# Substitutions in a minibinder against a Corynebacterium HEPN domain

The target is a SAV-6107-like HEPN domain-containing protein from Corynebacterium, and the sequence used may cover only one domain of it. The site is mostly helical, mixing charged and polar side chains with hydrophobic ones, and takes in a short serine-containing loop. All structures and outcomes here are computed, not measured: the effect of each substitution is inferred from how a predictive model rates the interface.

Target sequence: MGQVISATARRTQRQGGQPSKRQRFLTQAALLLADARADAGNGRMDQALEKAYQAGLRTAGACVAASATVSKRRRLPSSAWDRLVLVGAEEKEWAEKFRAYSRTRSRLASGIDREVADQVVFDLMDLAARFLEMAETGTHDFDGLGDQAA

Starting minibinder, 67 residues: EEKVSPEDEEDILLDLISNFKMYSPKGDDSLKGELVKFAQDLYGVSEKLAKKLYKKAKKRYLEMLAQ

The binder starts with two helices against the site. Its first helix runs past the target's E50, Q54, R58, S106 and A109, while its second meets the target's K21, F25, L57 and A80. Each design makes one substitution in the current lead, the best sequence up to that point, and is compared with it.

## D11E

Binder D11, in the first helix, only grazes the target's R105. With glutamate here, predicted affinity rises, and this design becomes the current lead.

E11 lightly touches the target's Y53, L57, W81 and R105. Nearby, binder S18 gains a hydrogen bond to target Q54, while binder M22 loses contact with that residue. The extra methylene probably lets the same charge reach further into the site.

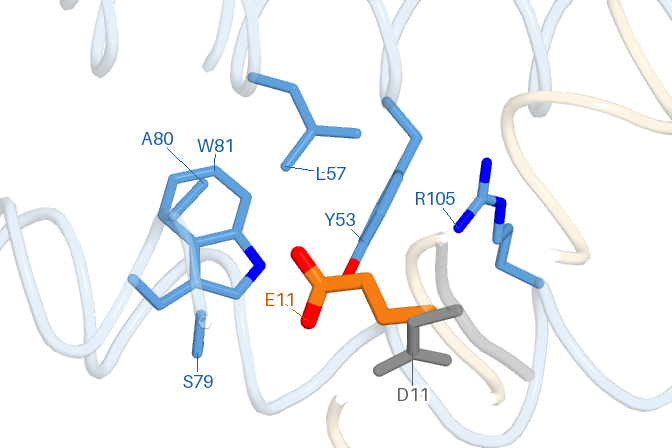
D11E near the target's Y53, L57, W81 and R105, with the old side chain in gray, the new one in orange and target residues in blue. Throughout, dashed lines are the polar contacts of just the one model drawn; only those that persist from model to model count as bonds in the text.

## L35M

Binder L35, in the second helix, has no consistent contact with the target. Methionine is predicted to be harmless but no better, so the current lead keeps leucine.

M35 finds no steady partner either, although binder F38 gains contact with target I5. Exchanging similar hydrophobic residues outside the interface plausibly changes little.

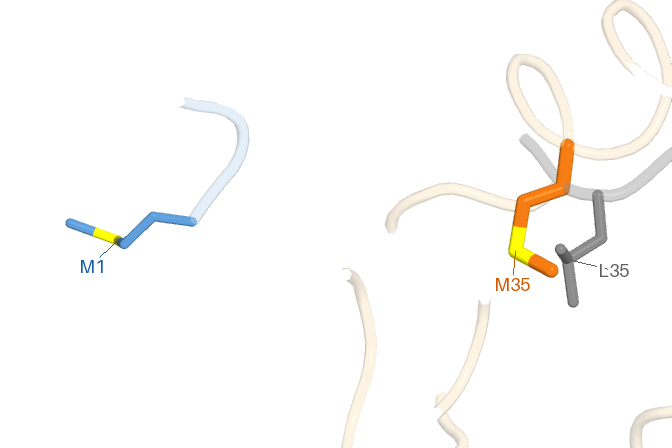
Binder substitution L35M, shown with the target's M1.

## V45L

Binder V45 sits in the loop after the second helix and brushes the target's S78. The leucine design ranks about level with the current lead and is not kept.

L45 makes the same faint contact, suggesting that the added bulk has little to fill at this edge.

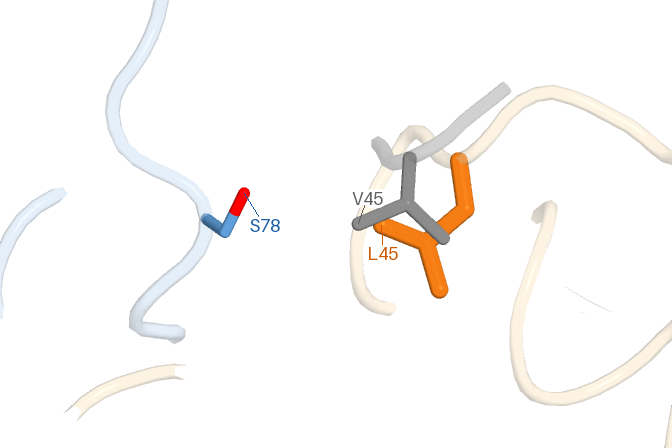
Binder substitution V45L beside the target's S78.

## N19Q

In the current lead, binder N19 on the first helix lies in light contact with the target's Q54 and R58. Computed binding goes up with glutamine, and the substitution is carried forward.

Q19 itself only skims target R58, but binder L42 now rests against that arginine too. The benefit may be indirect, with the longer, flexible amide letting the surrounding side chains settle better.

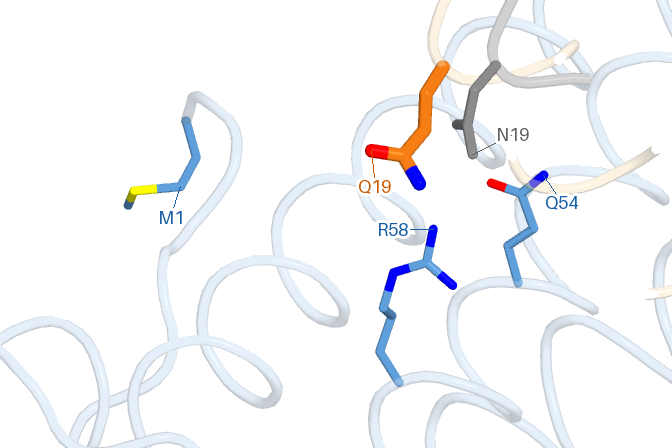
Binder substitution N19Q with the target's M1, Q54 and R58.

## D8E

Binder D8, early in the first helix, rests against the target's loop residue S79. Lengthened to glutamate, the design ranks lower, and aspartate stays.

E8 lies against target S78 instead. The charge is unchanged, so the shorter side chain may simply fit this loop better.

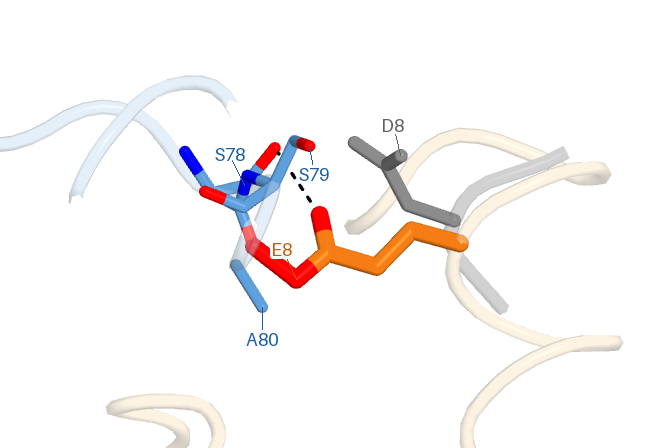
Binder substitution D8E beside the target's S78, S79 and A80.

## L14M

Binder L14, in the first helix, nestles against the target's R105, S106 and A109. Predicted affinity falls sharply with methionine, which is discarded.

M14 keeps target R105 and A109 but loses S106, and binder S18 no longer hydrogen-bonds to target Q54. Branched leucine probably covers this patch in a way that a linear, more flexible chain cannot.

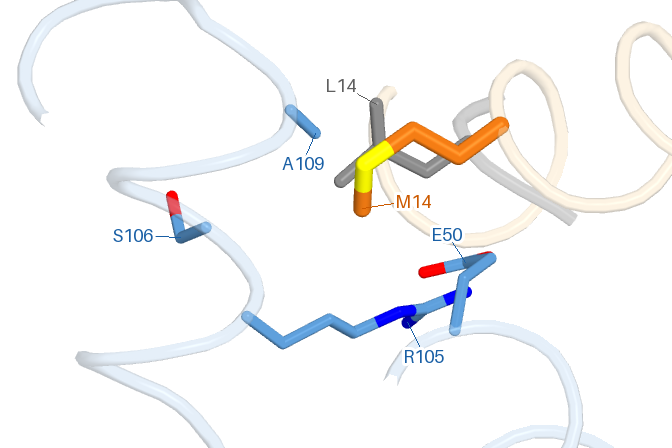
Binder substitution L14M with the target's E50, R105, S106 and A109.

## Q19Y

Binder Q19 makes only slight contact with the target's R58. Tyrosine in its place is predicted to be very harmful, and the current lead is unchanged.

Y19 lies against target I5, near the N-terminus, which evidently does not compensate. A rigid ring may suit the space around target R58 less well than a slender amide.

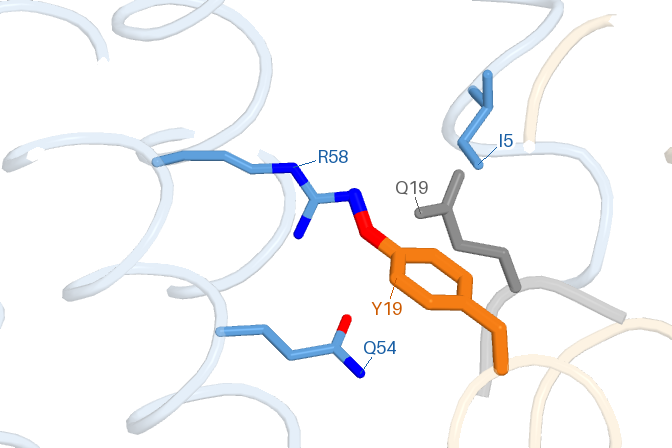
Binder substitution Q19Y with the target's I5, Q54 and R58.

## S18H

Binder S18, in the first helix, touches the target's E50 and hydrogen-bonds to its Q54. The histidine design ranks far worse and is dropped.

H18 retains a hydrogen bond to target Q54 and presses against both Q54 and K51, while binder L14 loses target S106. The larger ring may nudge the helix out of position, so keeping the hydrogen bond is not enough.

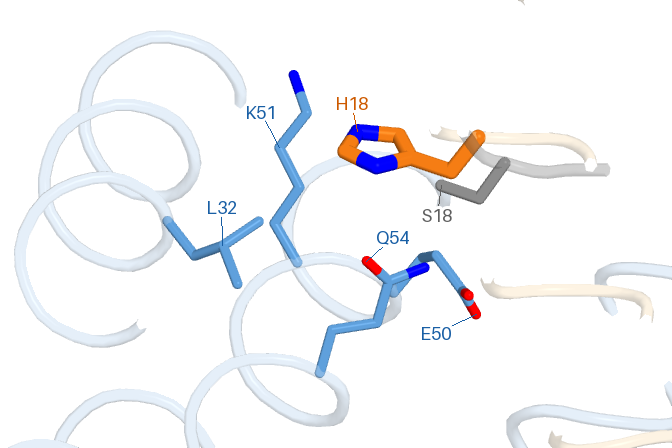
Binder substitution S18H with the target's L32, E50, K51 and Q54.

## Y43F

Binder Y43, in the second helix, rests on the target's A80. Phenylalanine, which lacks only the hydroxyl, is predicted to be helpful. The current lead now carries D11E, N19Q and Y43F.

F43 contacts target L57 as well as A80. Without a polar tip that needs water or a hydrogen-bond partner, the ring can probably settle closer to these hydrophobic residues.

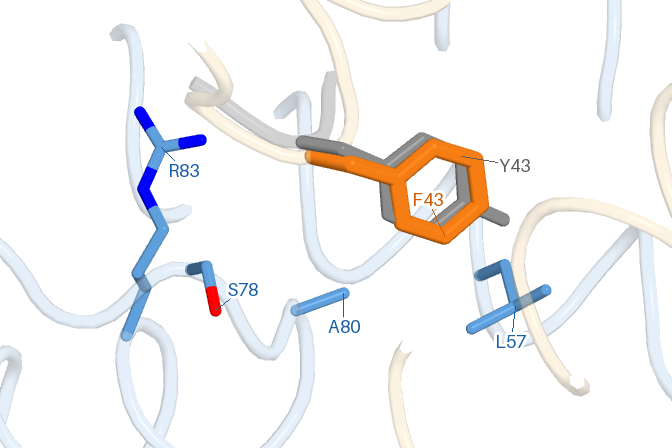
Binder substitution Y43F with the target's L57, S78, A80 and R83.

## D8E with F43 present

Binder D8 still sits against the target's S79 in the updated lead. On this background, glutamate sends computed binding down steeply and is not adopted.

E8 touches both target serines, hydrogen-bonding to S78 and to the backbone of S79, and binder F38 gains target Q28. However, E8 also approaches the target's negatively charged D82. Repulsion could contribute here, but it is not seen in the earlier D8E design, so excess length is the likelier shared cause.

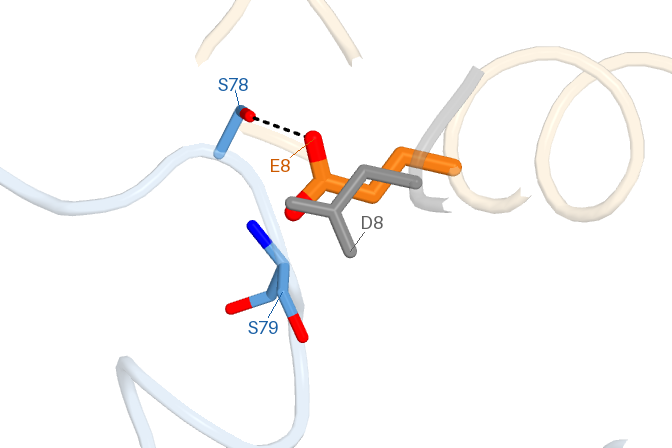
Binder substitution D8E beside the target's S78 and S79.

## D15N

Binder D15, in the first helix, lies against the target's Q54 and forms a salt bridge with its R58. With neutral asparagine, the design ranks much lower, so D15 remains.

N15 hydrogen-bonds to target Q54 and R105, and binder S18 and Q19 gain hydrogen bonds too. Yet the salt bridge is gone, binder E11 loses target Y53, and binder D8 loses target S79. Since the two side chains are nearly the same size, the negative charge appears to be what matters.

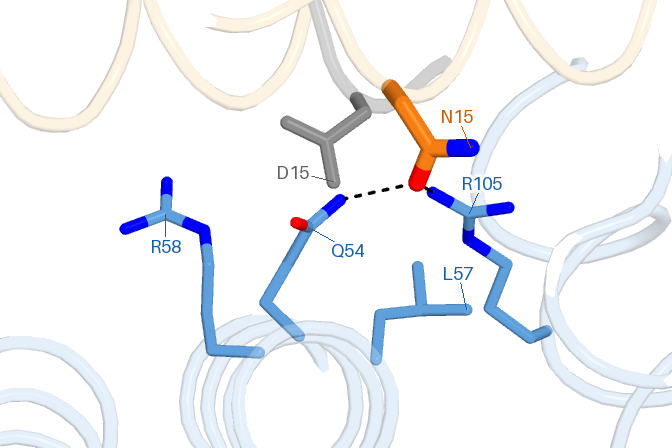
Binder substitution D15N with the target's Q54, L57, R58 and R105.

## Q19Y with F43 present

Binder Q19 now brushes the target's I5 and R58. Replacing it with tyrosine makes predicted affinity fall a long way, and glutamine is retained.

Y19 only grazes target R58. Binder F38 gains target F25 and Q28, but binder D8, E11 and F43 lose contact with target S79, Y53 and L57 respectively. Binder K37 also comes near the like-charged target R24. These scattered changes suggest that the ring shifts the binder on the site.

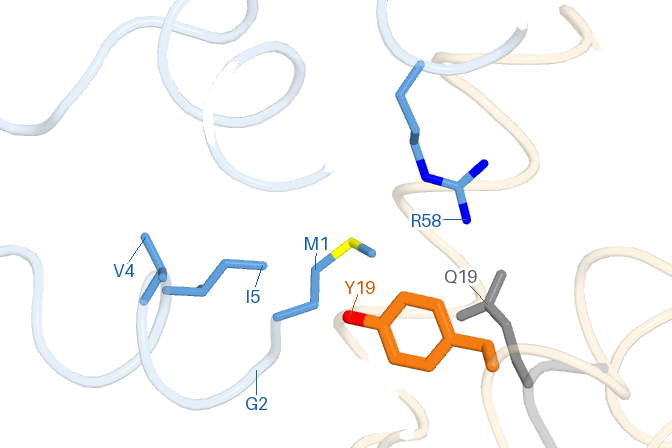
Binder substitution Q19Y with the target's M1, G2, V4, I5 and R58.

## L14M with F43 present

Binder L14 continues to span the target's R105, S106 and A109. The methionine design ranks far worse than the current lead and is set aside.

This time M14 holds target R105 and S106 but misses A109. Methionine leaves part of the patch uncovered on both backgrounds, which points to shape mattering beyond hydrophobicity.

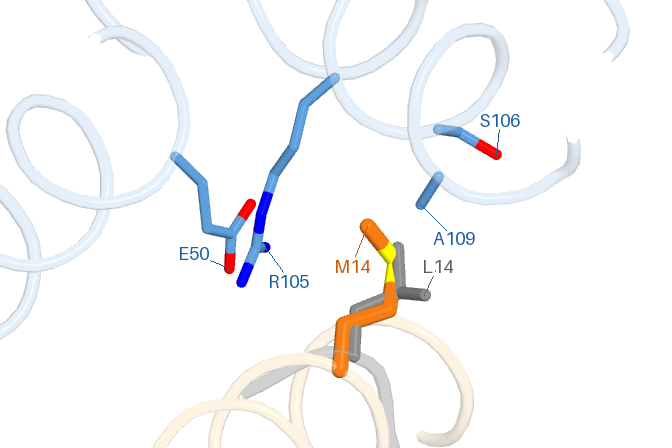
Binder substitution L14M with the target's E50, R105, S106 and A109.

## E11Y

In the current lead, binder E11 hydrogen-bonds to the target's Y53 and lies along Y53 and L57. Tyrosine is predicted to be severely harmful and is not kept.

The model cannot place this binder reliably, so no new contacts can be described. Added bulk and the missing carboxylate are both possible causes.

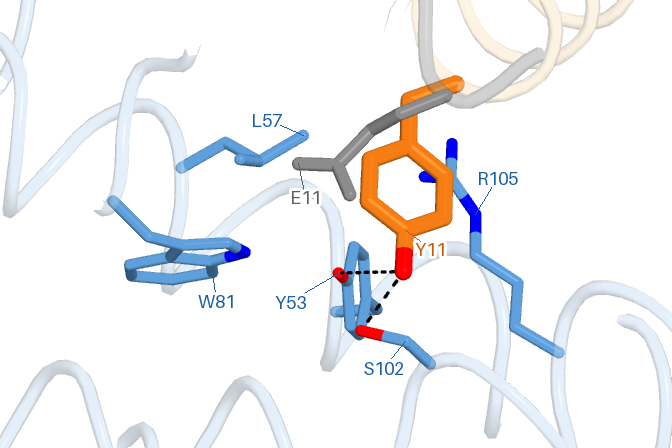
Binder substitution E11Y with the target's Y53, L57, W81, S102 and R105.

## E11M

Methionine is closer in size to binder E11, which bonds to the target's Y53 and contacts its L57. Computed binding goes down drastically, and glutamate stays.

The binding arrangement is again uncertain. Taken with the aspartate and tyrosine results, this suggests that the position needs both glutamate's reach and its carboxylate.

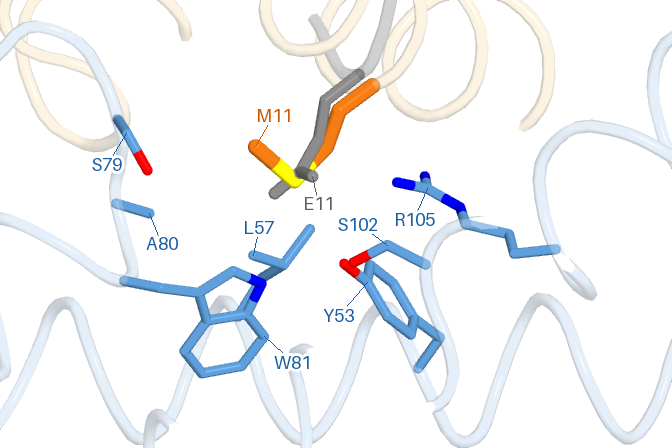
Binder substitution E11M with the target's Y53, L57, S79, A80, W81, S102 and R105.

## Y23I

Binder Y23, late in the first helix, leans on the target's V4. The isoleucine design ranks far lower, leaving the current lead in place.

I23 touches target I5 instead. A smaller, beta-branched residue may cover the target's N-terminal segment less well, though this modest change in contacts does not explain so large a drop.

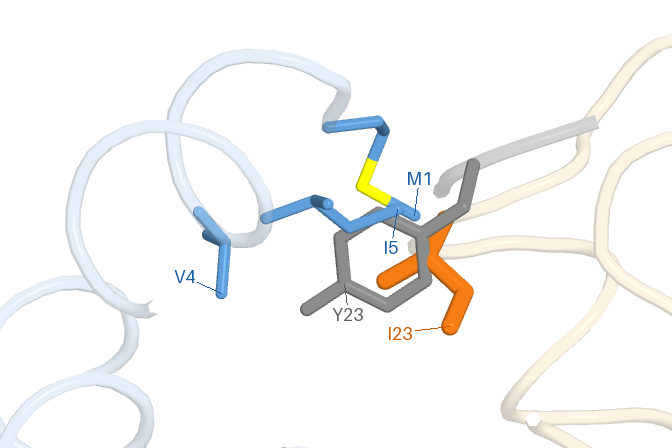
Binder substitution Y23I with the target's M1, V4 and I5.

## E34I

Binder E34, in the second helix, has just a glancing contact with the target's S6. Predicted affinity falls markedly with isoleucine, so the substitution is rejected.

I34 has no stable target partner, and binder F43 loses target L57. Isoleucine may disturb the helix or its placement, but the local contacts offer no clear explanation.

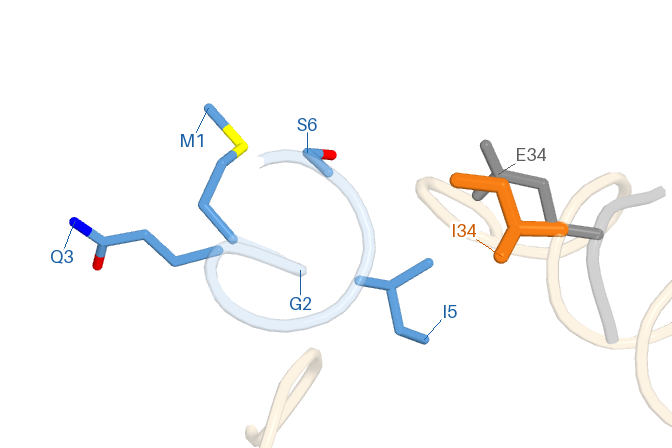
Binder substitution E34I with the target's M1, G2, Q3, I5 and S6.

## The resulting design

The best design combines D11E, N19Q and Y43F. It ranks far higher than the starting binder, and its interface is predicted with confidence.

Final sequence: EEKVSPEDEEEILLDLISQFKMYSPKGDDSLKGELVKFAQDLFGVSEKLAKKLYKKAKKRYLEMLAQ

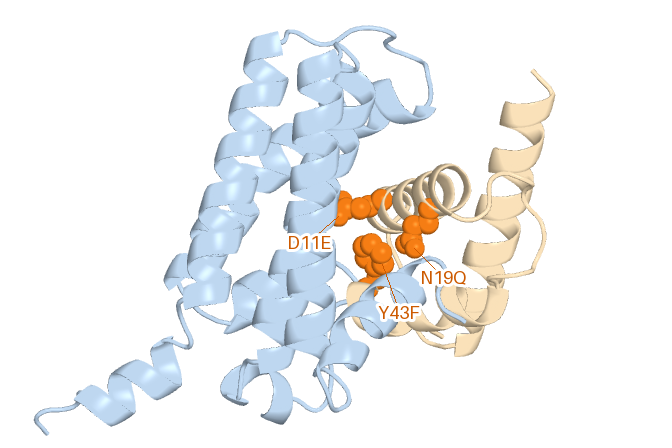
The final complex, with the target in pale blue, the binder in pale orange and the side chains that differ from the start as orange spheres.

## What this target wants from a binder

On the binder's first helix, the predictions favor acidic residues of particular lengths: aspartate at 8 against target S79, glutamate at 11 reaching target Y53, and aspartate at 15 pairing with target R58. They also favor leucine at 14 over target R105, S106 and A109, a small serine at 18 bonding to target Q54, and glutamine at 19. Binder M22 adds contact with target L32 and K51, and tyrosine is preferred to isoleucine at 23, beside target V4.

On the second helix, the predictions favor phenylalanine at 43 against target L57 and A80. Binder F38 and L42 extend this hydrophobic face toward target I5, F25, L57 and R58, and binder D41 forms a salt bridge with target K21, although none of these is tested by substitution. Binder positions 35 and 45 tolerate the conservative changes tried, without predicted gain.

The changes to avoid, on these predictions, are lengthening binder D8, removing the charge at 11 or 15, putting methionine at 14, and placing rings at 18 or 19. Light contact does not make a position free to change, as E34I shows, and extra hydrogen bonds do not ensure better computed binding, as D8E and D15N show.